Client: The target is the damage-inducible protein DinB from Alphaproteobacteria: MISAEYCRLMARYNTWQNASLVTAADGLTNVDRWKDRGAFFQSIAATLNHIYWADALMLQRLKGNERPEETIKHSLTSPSDWDDFKTLRLQRNEEIEEWAARLLDADLNGIVVWYPGDGSTRIEKPKALCAIQLFNHQTHHRGQVHAMLTAAGAEPEPTDLSMLP

The starting nanobody, numbered sequentially, is: QVQLVETGGGSVQAGDSLTLSCAASERIEDFFRLGWYRQVPGKEREPVAALFIVNGKTNYADSVEGRFTISRDNAKNTMYLRMSSLKPEDTAVYYCAALAPLDIDEFYYYWGQGTQVTVSS

The predicted pose of the binder on its target:
């Protein structure tokens, strides 16, 4: 389905694209980052927070933690401080790259198990599919952030994967 | 399991005020969006008011804007709909609703059982 080298490529792409959006958002005021712009999660900041906590949760699942403490509850409102978010986002980018760097092709042949909601339902999926979803989910929501940033007059970098530095 | 229970419905006269309450079995701040809907028999349920947890933004149907106010009390796990200047057209069953995350991008609506509001002319 996919290779460990695919995961390494996509982890670098995510780092580049996350940095691009953070730099563009850094040029806005905190009021503007939290302004409701009609997106599914309303604002730039709330959508970035969602990506951050979703990454945390999905990465734990990929590492074999079936019941991680990480959660999407409160994710849309936390962190509220922009400097805190920048620090946390950078740290998460590094953690994803470190995970991908240690990955072997054989590590992708397994399954991922988790228990969403109240914990009563067991979900089991191919690990390769869950690795694809980590990157796919980020790209999906970054598209929402990119649209809000450009509507606000910010100028994120190009997004084509083939332009990865 | 999230449970929502409406109270405060009843019969009032046109021009009166009434406040509906919706008690939640979970913390209100764990939801993405709170709302009130209403339904007249034989018609589709329609949105009345919404409150977004992220920034506290509120939205109202045109027919109630300026007359109705949605609010919450996190300590009591309760949301409210304050209805003022009530009209016979506001007669309906009122439902509270909450949109909660189930998994990453999966959300589920929870609904109360409804409370009747009747406004006599």
């Amino acid at each position: 389905m996919i290779s460990a080298e695919y995961c390494r490529l996509m982890a670098r792409y995510n780092t580049w694209q996350n940095a691009s959006l953070v730099t563009a958002a850094d040029g806005l005021t905190n009021v503007d980052r939290w302004k409701d712009r009609g997106a599914f999660f309303q604002s730039i900041a709330a959508t970035l927070n969602h990506i951050y906590w979703a990454d945390a949760l999905m990465l734990q699942r990929l590492k074999g933690n079936e019941r991680p403490e990480e959660t999407i509850k409160h994710s849309l409102t936390s962190p509220s401080d922009w400097d805190d978010f920048k620090t946390l986002r950078l740290q998460r980018n590094e953690e994803i790259e470190e995970w991908a760097a240690r990955l072997l092709d054989a590590d992708l042949n397994g399954i991922v198990v988790w228990y969403p909601g109240d914990g009563s339902t067991r979900i089991e999926k191919p690990k390769a599919l869950c690795a694809i979803q980590l990157f796919n989910h980020q790209t999906h929501h970054r598209g929402q952030v990119h649209a809000m940033l450009t509507a606000a007059g910010a100028e994120p970098e190009p997004t084509d994967l083939s332009m990865l530095p | 399991q999230v449970q929502l229970v409406e109270t405060g419905g009843g019969s009032v006269q046109a021009g009166d005020s009434l406040t509906l309450s919706c008690a939640a079995s979970e913390r209100i701040e764990d939801f993405f969006r709170l709302g009130w809907y209403r339904q007249v028999p034989g018609k589709e349920r329609e949105p009345v008011a919404a409150l977004f947890i992220v920034n506290g933004k509120t939205n109202y149907a045109d027919s109630v804007e300026g007359r109705f106010t949605i609010s919450r009390d996190n300590a009591k796990n309760t949301m409210y709909l304050r209805m003022s200047s009530l009209k016979p057209e506001d007669t309906a069953v009122y439902y509270c609703a909450a949109l909660a995350p189930l998994d990453i991008d999966e959300f589920y609506y929870y609904w109360g059982q409804g409370t009747q509001v009747t406004v006599s002319s």

Consultant: All structures and outcomes here are computed predictions, not laboratory measurements.

Client: The first round changes the nanobody's D to A at position 30, K to R at 57 and L to Y at 102. D30 hydrogen-bonds to target H74, K57 forms a salt bridge with D36, and L102 pairs backbones with G117.

Consultant: The design ranks far worse than the start, with no reliable placement on the target. Alanine cannot make D30's side-chain bond, which may contribute.

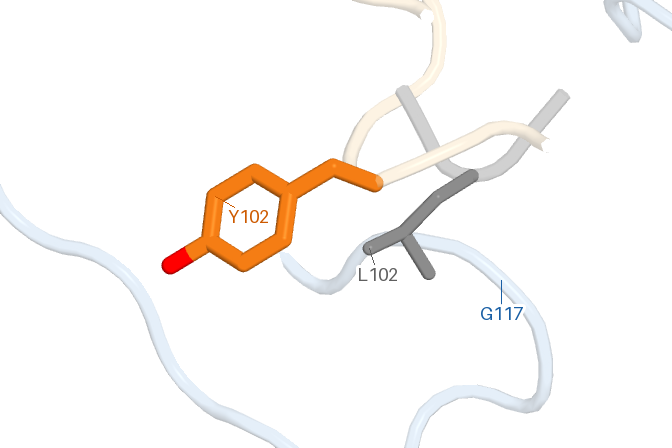
L to Y at position 102 near G117, with old side chains gray, new ones orange and target residues blue. Throughout, dashed lines are the polar contacts of just the one model drawn; some don't hold up in repeat predictions, and the text doesn't count them.

Client: What about F to W at position 52, I to L at 104 and F to L at 107? F52 rests on target Q42, I104 on A54, L57, M58 and H137, and F107 on F40 and F41.

Consultant: Predicted affinity decreases sharply. The binding mode is uncertain, leaving no contacts to explain why such conservative edits cost so much.

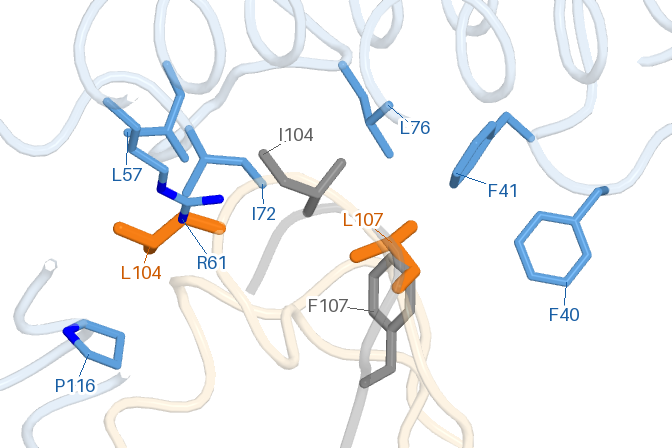
I to L at position 104 and F to L at 107, with target F40, F41 and L57.

Client: Next come R to K at position 27, F to L at 32 and V to T at 54. R27 hydrogen-bonds to target H74, F32 lies against F41 and L76, and V54 against W34 and L76.

Consultant: These are expected to hurt, and no dependable pose emerges. A smaller residue at 32 and a polar one at 54 may cover the target's hydrophobic patch less well.

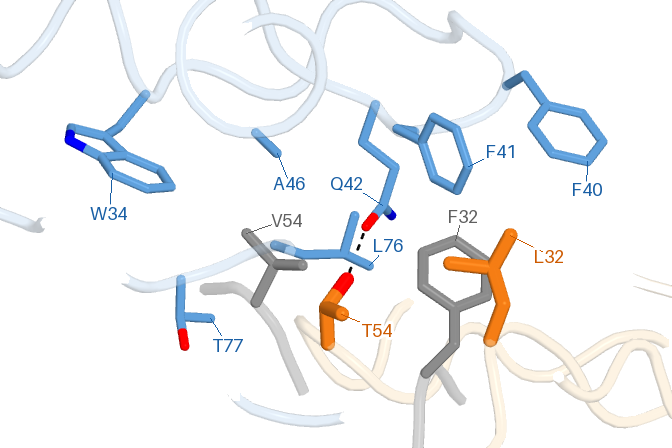
V to T at position 54 and F to L at 32, with target W34, F41 and L76.

Client: Suppose we change F to T at positions 32 and 52, and D to F at 103? Both rings pack against the target, while CDR3's D103 salt-bridges target R61, hydrogen-bonds to W114 and touches P116.

Consultant: That ranks far worse, without a trustworthy pose. Losing two rings and a charge pair could each matter.

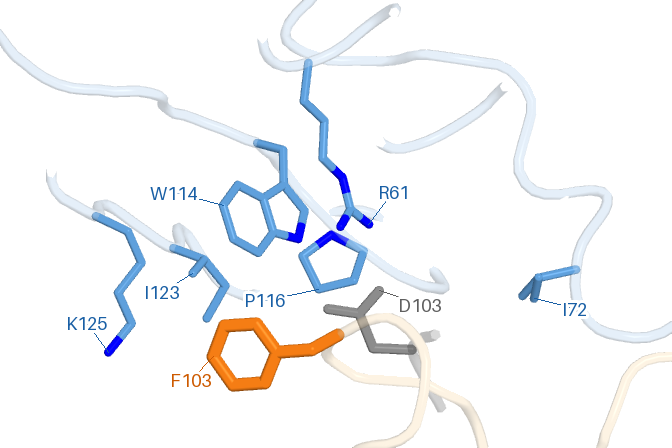
D to F at position 103, with target R61, W114 and P116.

Client: And I to Q at position 53, K to T at 57 and D to L at 103? I53 has no consistent partner; the others pair with target D36 and R61.

Consultant: This is predicted to diminish binding greatly. The placement is unclear, but neutral side chains cannot keep either salt bridge, a plausible cause.

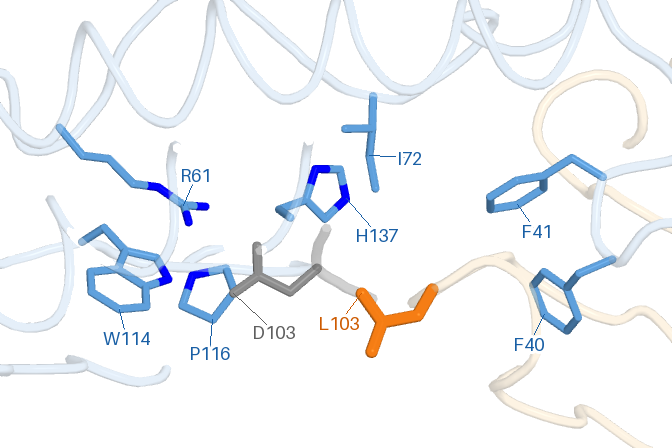
D to L at position 103, overlaid on the earlier pose, with target R61 and W114.

Client: Take F to W at position 52, N to S at 55 and P to I at 101. F52 touches target Q42, N55 hydrogen-bonds to it, and P101 touches I72.

Consultant: Predicted affinity increases, making this the best design so far. W52 stays on Q42, S55 hydrogen-bonds to both D36 and Q42, and I101 adds L76. Richer bonding and hydrophobic packing probably outweigh the loss of K57's salt bridge.

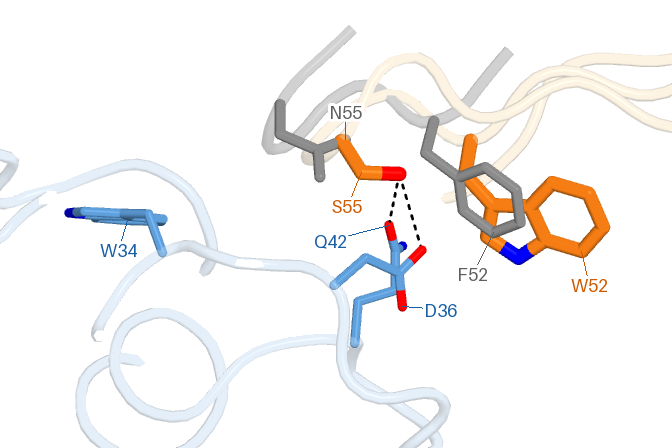
N to S at position 55 and F to W at 52, with target D36 and Q42.

Client: From there, what of W to H at position 52, D to L at 103 and F to Y at 107? They contact target Q42, R61 and the F40/F41 pair, respectively.

Consultant: The result ranks far worse and has no convincing pose. Removing D103's charge is again a suspect.

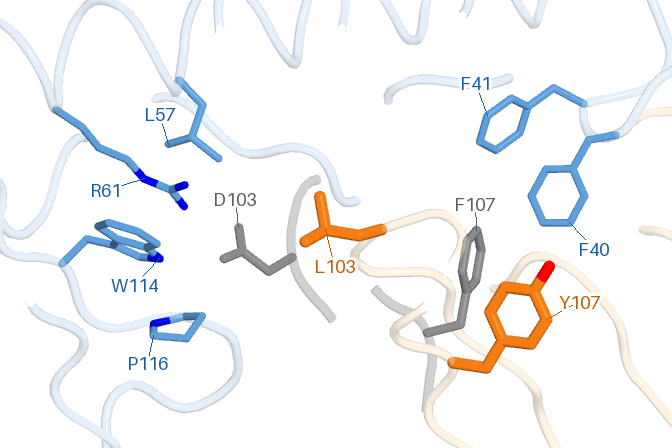
D to L at position 103 and F to Y at 107, overlaid on the earlier pose, with target R61, F40 and F41.

Client: Consider V to L at position 54, K to R at 57 and I to P at 104. V54 meets target W34, A46 and L76, K57 grazes D36, and I104 sits against the helices.

Consultant: It ranks worse. R57 salt-bridges D36 and P104 keeps isoleucine's partners, but L54 trades its hydrophobic neighbors for Q42. Despite new bonds elsewhere, CDR3 loses those to target G117 and H50, perhaps because proline constrains the loop.

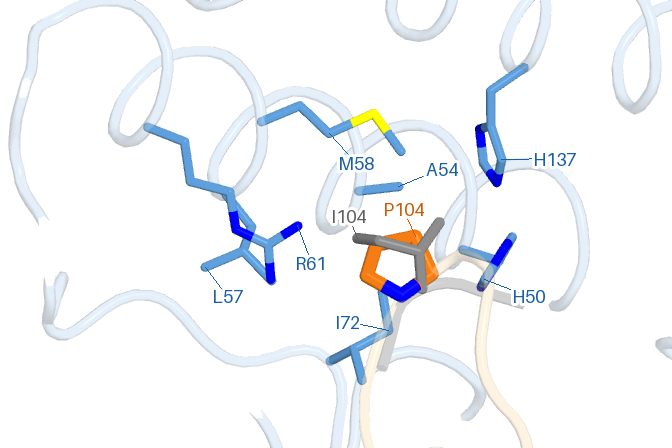
I to P at position 104, with target H50, A54, M58 and H137.

Client: How about L to V at position 102, I to L at 104 and F to L at 107? L102 bonds to target G117's backbone; the others pack on the helices and on F40 and F41.

Consultant: Together they are predicted to boost binding, giving a new best design so far. V102 only brushes P116 and G117, L104 keeps target A54, M58 and H137, L107 keeps F40, and I101 gains F41. Both leucines, like W52, were in the poorly ranked second round, so their effect seems to depend on neighboring residues.

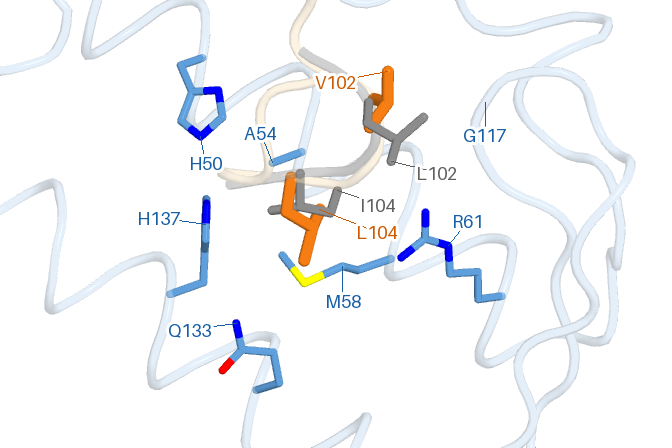
I to L at position 104 and L to V at 102, with target M58, H137 and G117.

Client: Now I to L at position 53, D to G at 103 and L to T at 104? I53 skims target T77, D103 pairs with R61, and L104 touches A54, M58 and H137.

Consultant: Predicted affinity decreases steeply, with no settled pose. Glycine removes the charge and threonine offers less hydrophobic surface; either could be responsible.

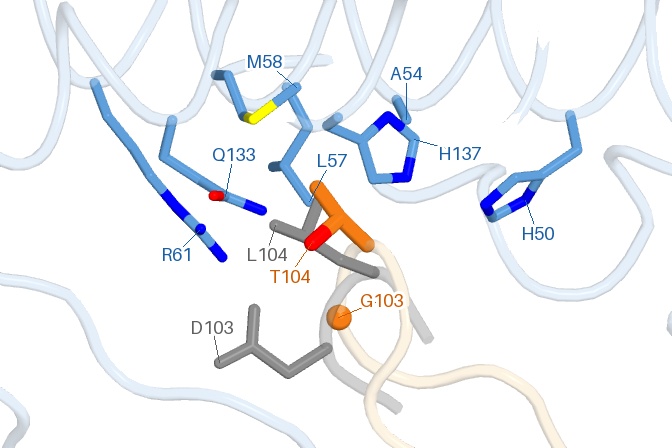
L to T at position 104 and D to G at 103, with target M58 and R61.

Client: Then W to F at position 52, D to S at 103 and D to E at 105? W52 touches target Q42, D103 pairs with R61, and D105 hydrogen-bonds to H50, H137 and H141.

Consultant: They are expected to hurt badly, and the pose is unresolved. Serine lacks the charge, while glutamate may be too long for the histidine cluster.

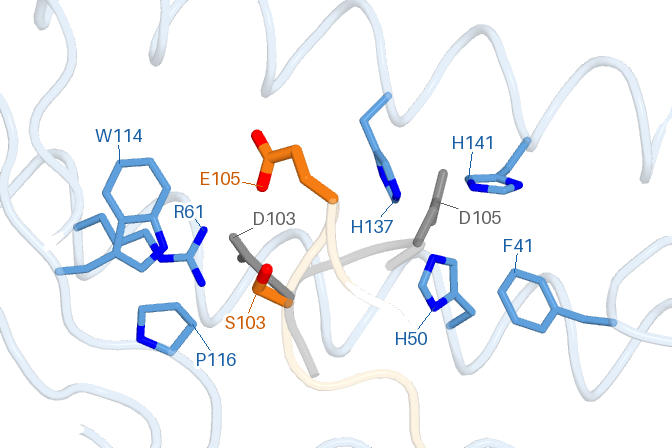
D to E at position 105 and D to S at 103, overlaid on the earlier pose, with target H50, H137, H141 and R61.

Client: What follows from V to L at position 54, S to K at 55 and D to G at 105? V54 covers the target's W34 patch, S55 bonds to D36 and Q42, and D105 to the histidines.

Consultant: It ranks far worse. The nanobody shifts: L54 and K55 merely touch Q42, G105 grazes H50 and S75, and D103 loses R61. Stripping two hydrogen-bond networks probably unseats it.

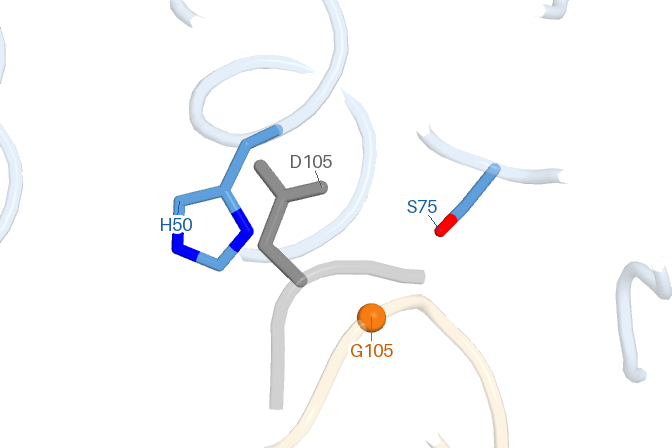
D to G at position 105, the old binder overlaid on the new pose, with target H50 and S75.

Client: Take E to T at position 29, S to A at 55 and L to I at 107. E29 brushes target T77, S55 bonds to D36 and Q42, and L107 leans on F40.

Consultant: Predicted affinity decreases markedly, and no pose is reliable. The missing serine hydroxyl is one possible reason.

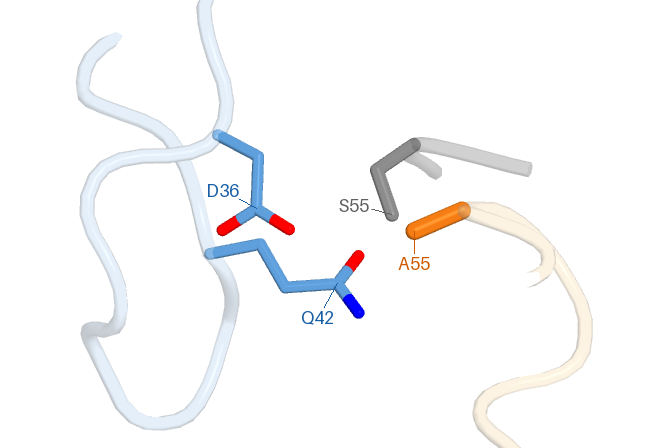
S to A at position 55, with target D36 and Q42.

Client: And D to Q at position 30, S to T at 55 and D to R at 105? D30 touches target K73, S55 holds D36 and Q42, and D105 the histidines.

Consultant: This variant ranks far worse. Q30 and R105 find no stable partners, and T55 hydrogen-bonds only to Q42. Long, positive arginine seems ill suited to histidines that accommodate a short carboxylate.

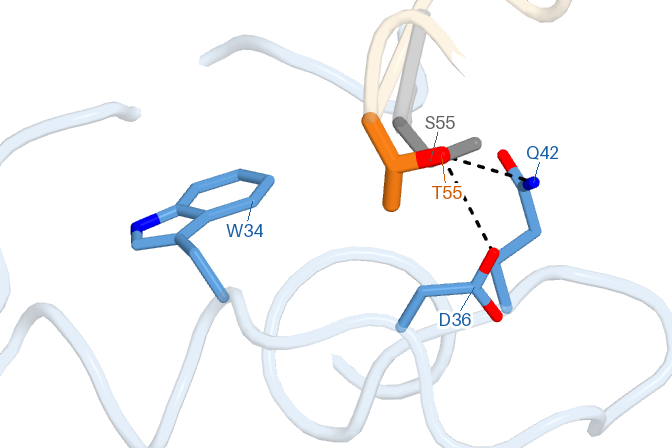
S to T at position 55, with target D36 and Q42.

Client: Next are F to W at position 32, S to Y at 55 and K to R at 57. F32 contacts target F40, F41 and L76, S55 bonds to D36 and Q42, and K57 grazes D36.

Consultant: They are predicted to diminish binding substantially. R57 gains the salt bridge, but W32 loses F41, and Y55 hydrogen-bonds to S43 instead. The larger rings likely fit poorly.

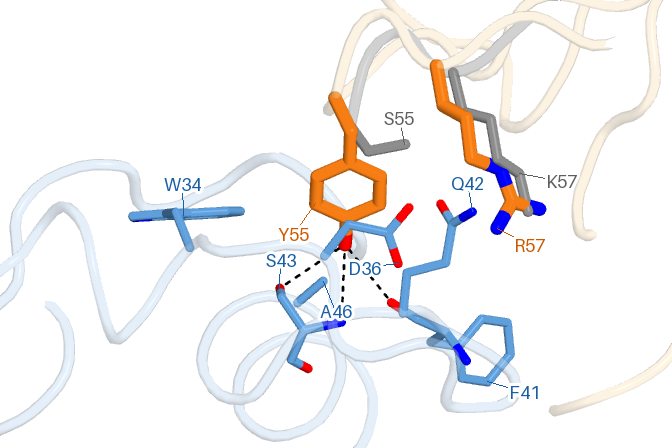
S to Y at position 55 and K to R at 57, with target D36, Q42 and S43.

Client: What about V to A at position 102 and D to S at 103 and 105? V102 skims target P116 and G117; the aspartates engage R61 and the histidines.

Consultant: The design ranks far worse, with its placement in doubt. Short, neutral hydroxyls probably cannot replace the two carboxylates.

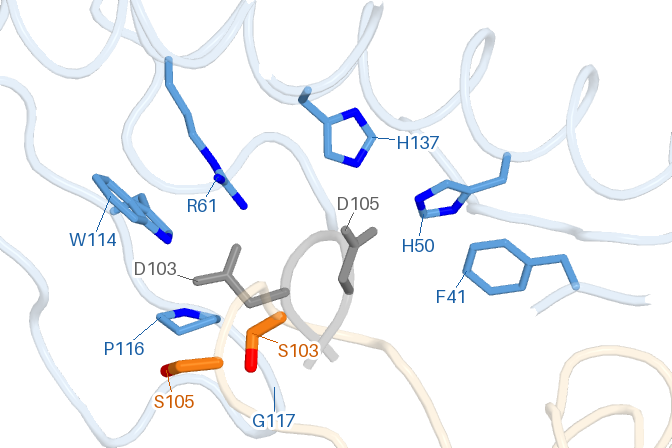
D to S at positions 105 and 103, overlaid on the earlier pose, with target H50, H137 and R61.

Client: Consider I to T at position 53, I to L at 101 and L to I at 104. I53 skims target T77, I101 meets F41, H74 and L76, and L104 meets A54, M58 and H137.

Consultant: Predicted affinity is about unchanged, so the best design so far stands. T53 has no regular partner, L101 swaps H74 for I72, and I104 adds target L57 and a backbone bond to H50. Either isomer seems to supply enough hydrophobic bulk here.

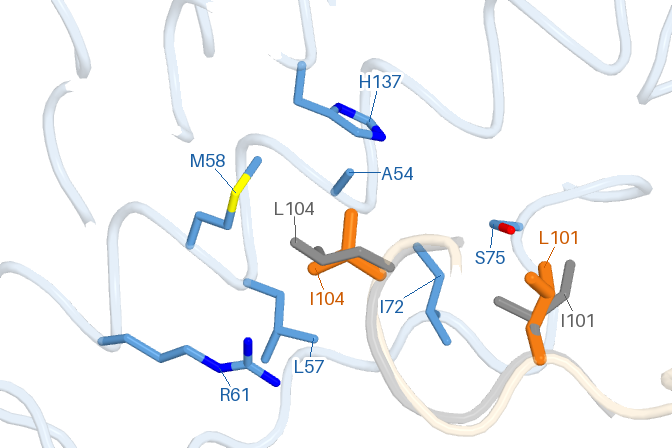
L to I at position 104 and I to L at 101, with target A54, L57, M58 and I72.

Client: And K to R at position 57, L to A at 99 and A to E at 100? K57 grazes target D36; the others make no lasting contact.

Consultant: This ranks better and is kept. R57 packs against D36 and salt-bridges it, E100 just reaches K73, and A99 stays clear. V54 trades W34 and A46 for T77. Better charge pairing may help, though R57 also appears in poorer variants.

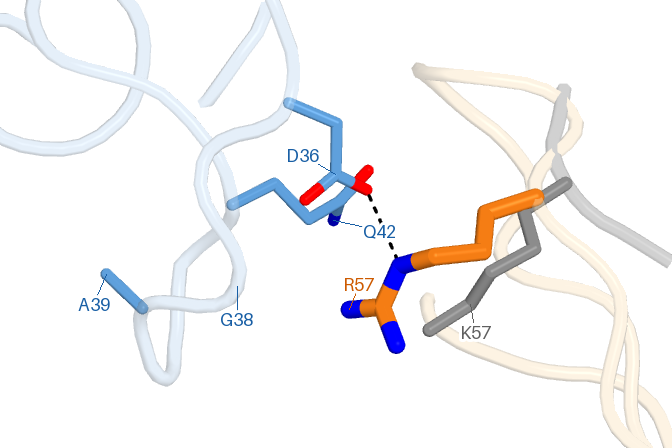
K to R at position 57, with target D36 and Q42.

Client: Which design is best overall?

Consultant: That one, combining rounds six, nine and eighteen. It ranks far better than the start, with a confidently predicted interface: QVQLVETGGGSVQAGDSLTLSCAASERIEDFFRLGWYRQVPGKEREPVAALWIVSGRTNYADSVEGRFTISRDNAKNTMYLRMSSLKPEDTAVYYCAAAEIVDLDELYYYWGQGTQVTVSS

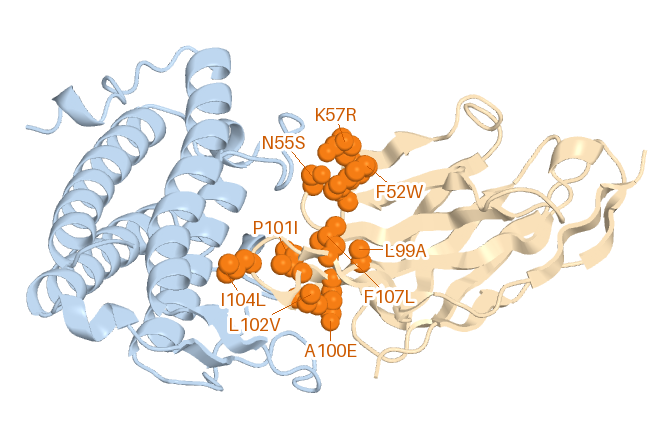
The final complex, target pale blue and binder pale orange, with side chains differing from the start as orange spheres.

Client: What does this target want from a binder?

Consultant: The predictions favor aspartate at nanobody position 103, facing target R61 and W114, and at 105, facing H50, H137 and H141. Every variant replacing either ranks far worse, though always alongside other edits. Between them, 104 suits leucine or isoleucine against the helices.

They also favor hydrophobic cover for target F40, F41, I72 and L76, from nanobody F32, V54, I101 and L107. In CDR2, W52, a small hydrogen-bonding S55 and a positive R57 suit target Q42 and D36. Avoid bulk or a missing hydroxyl at 55, resizing F32, and assuming that a conservative edit behaves alike in every background.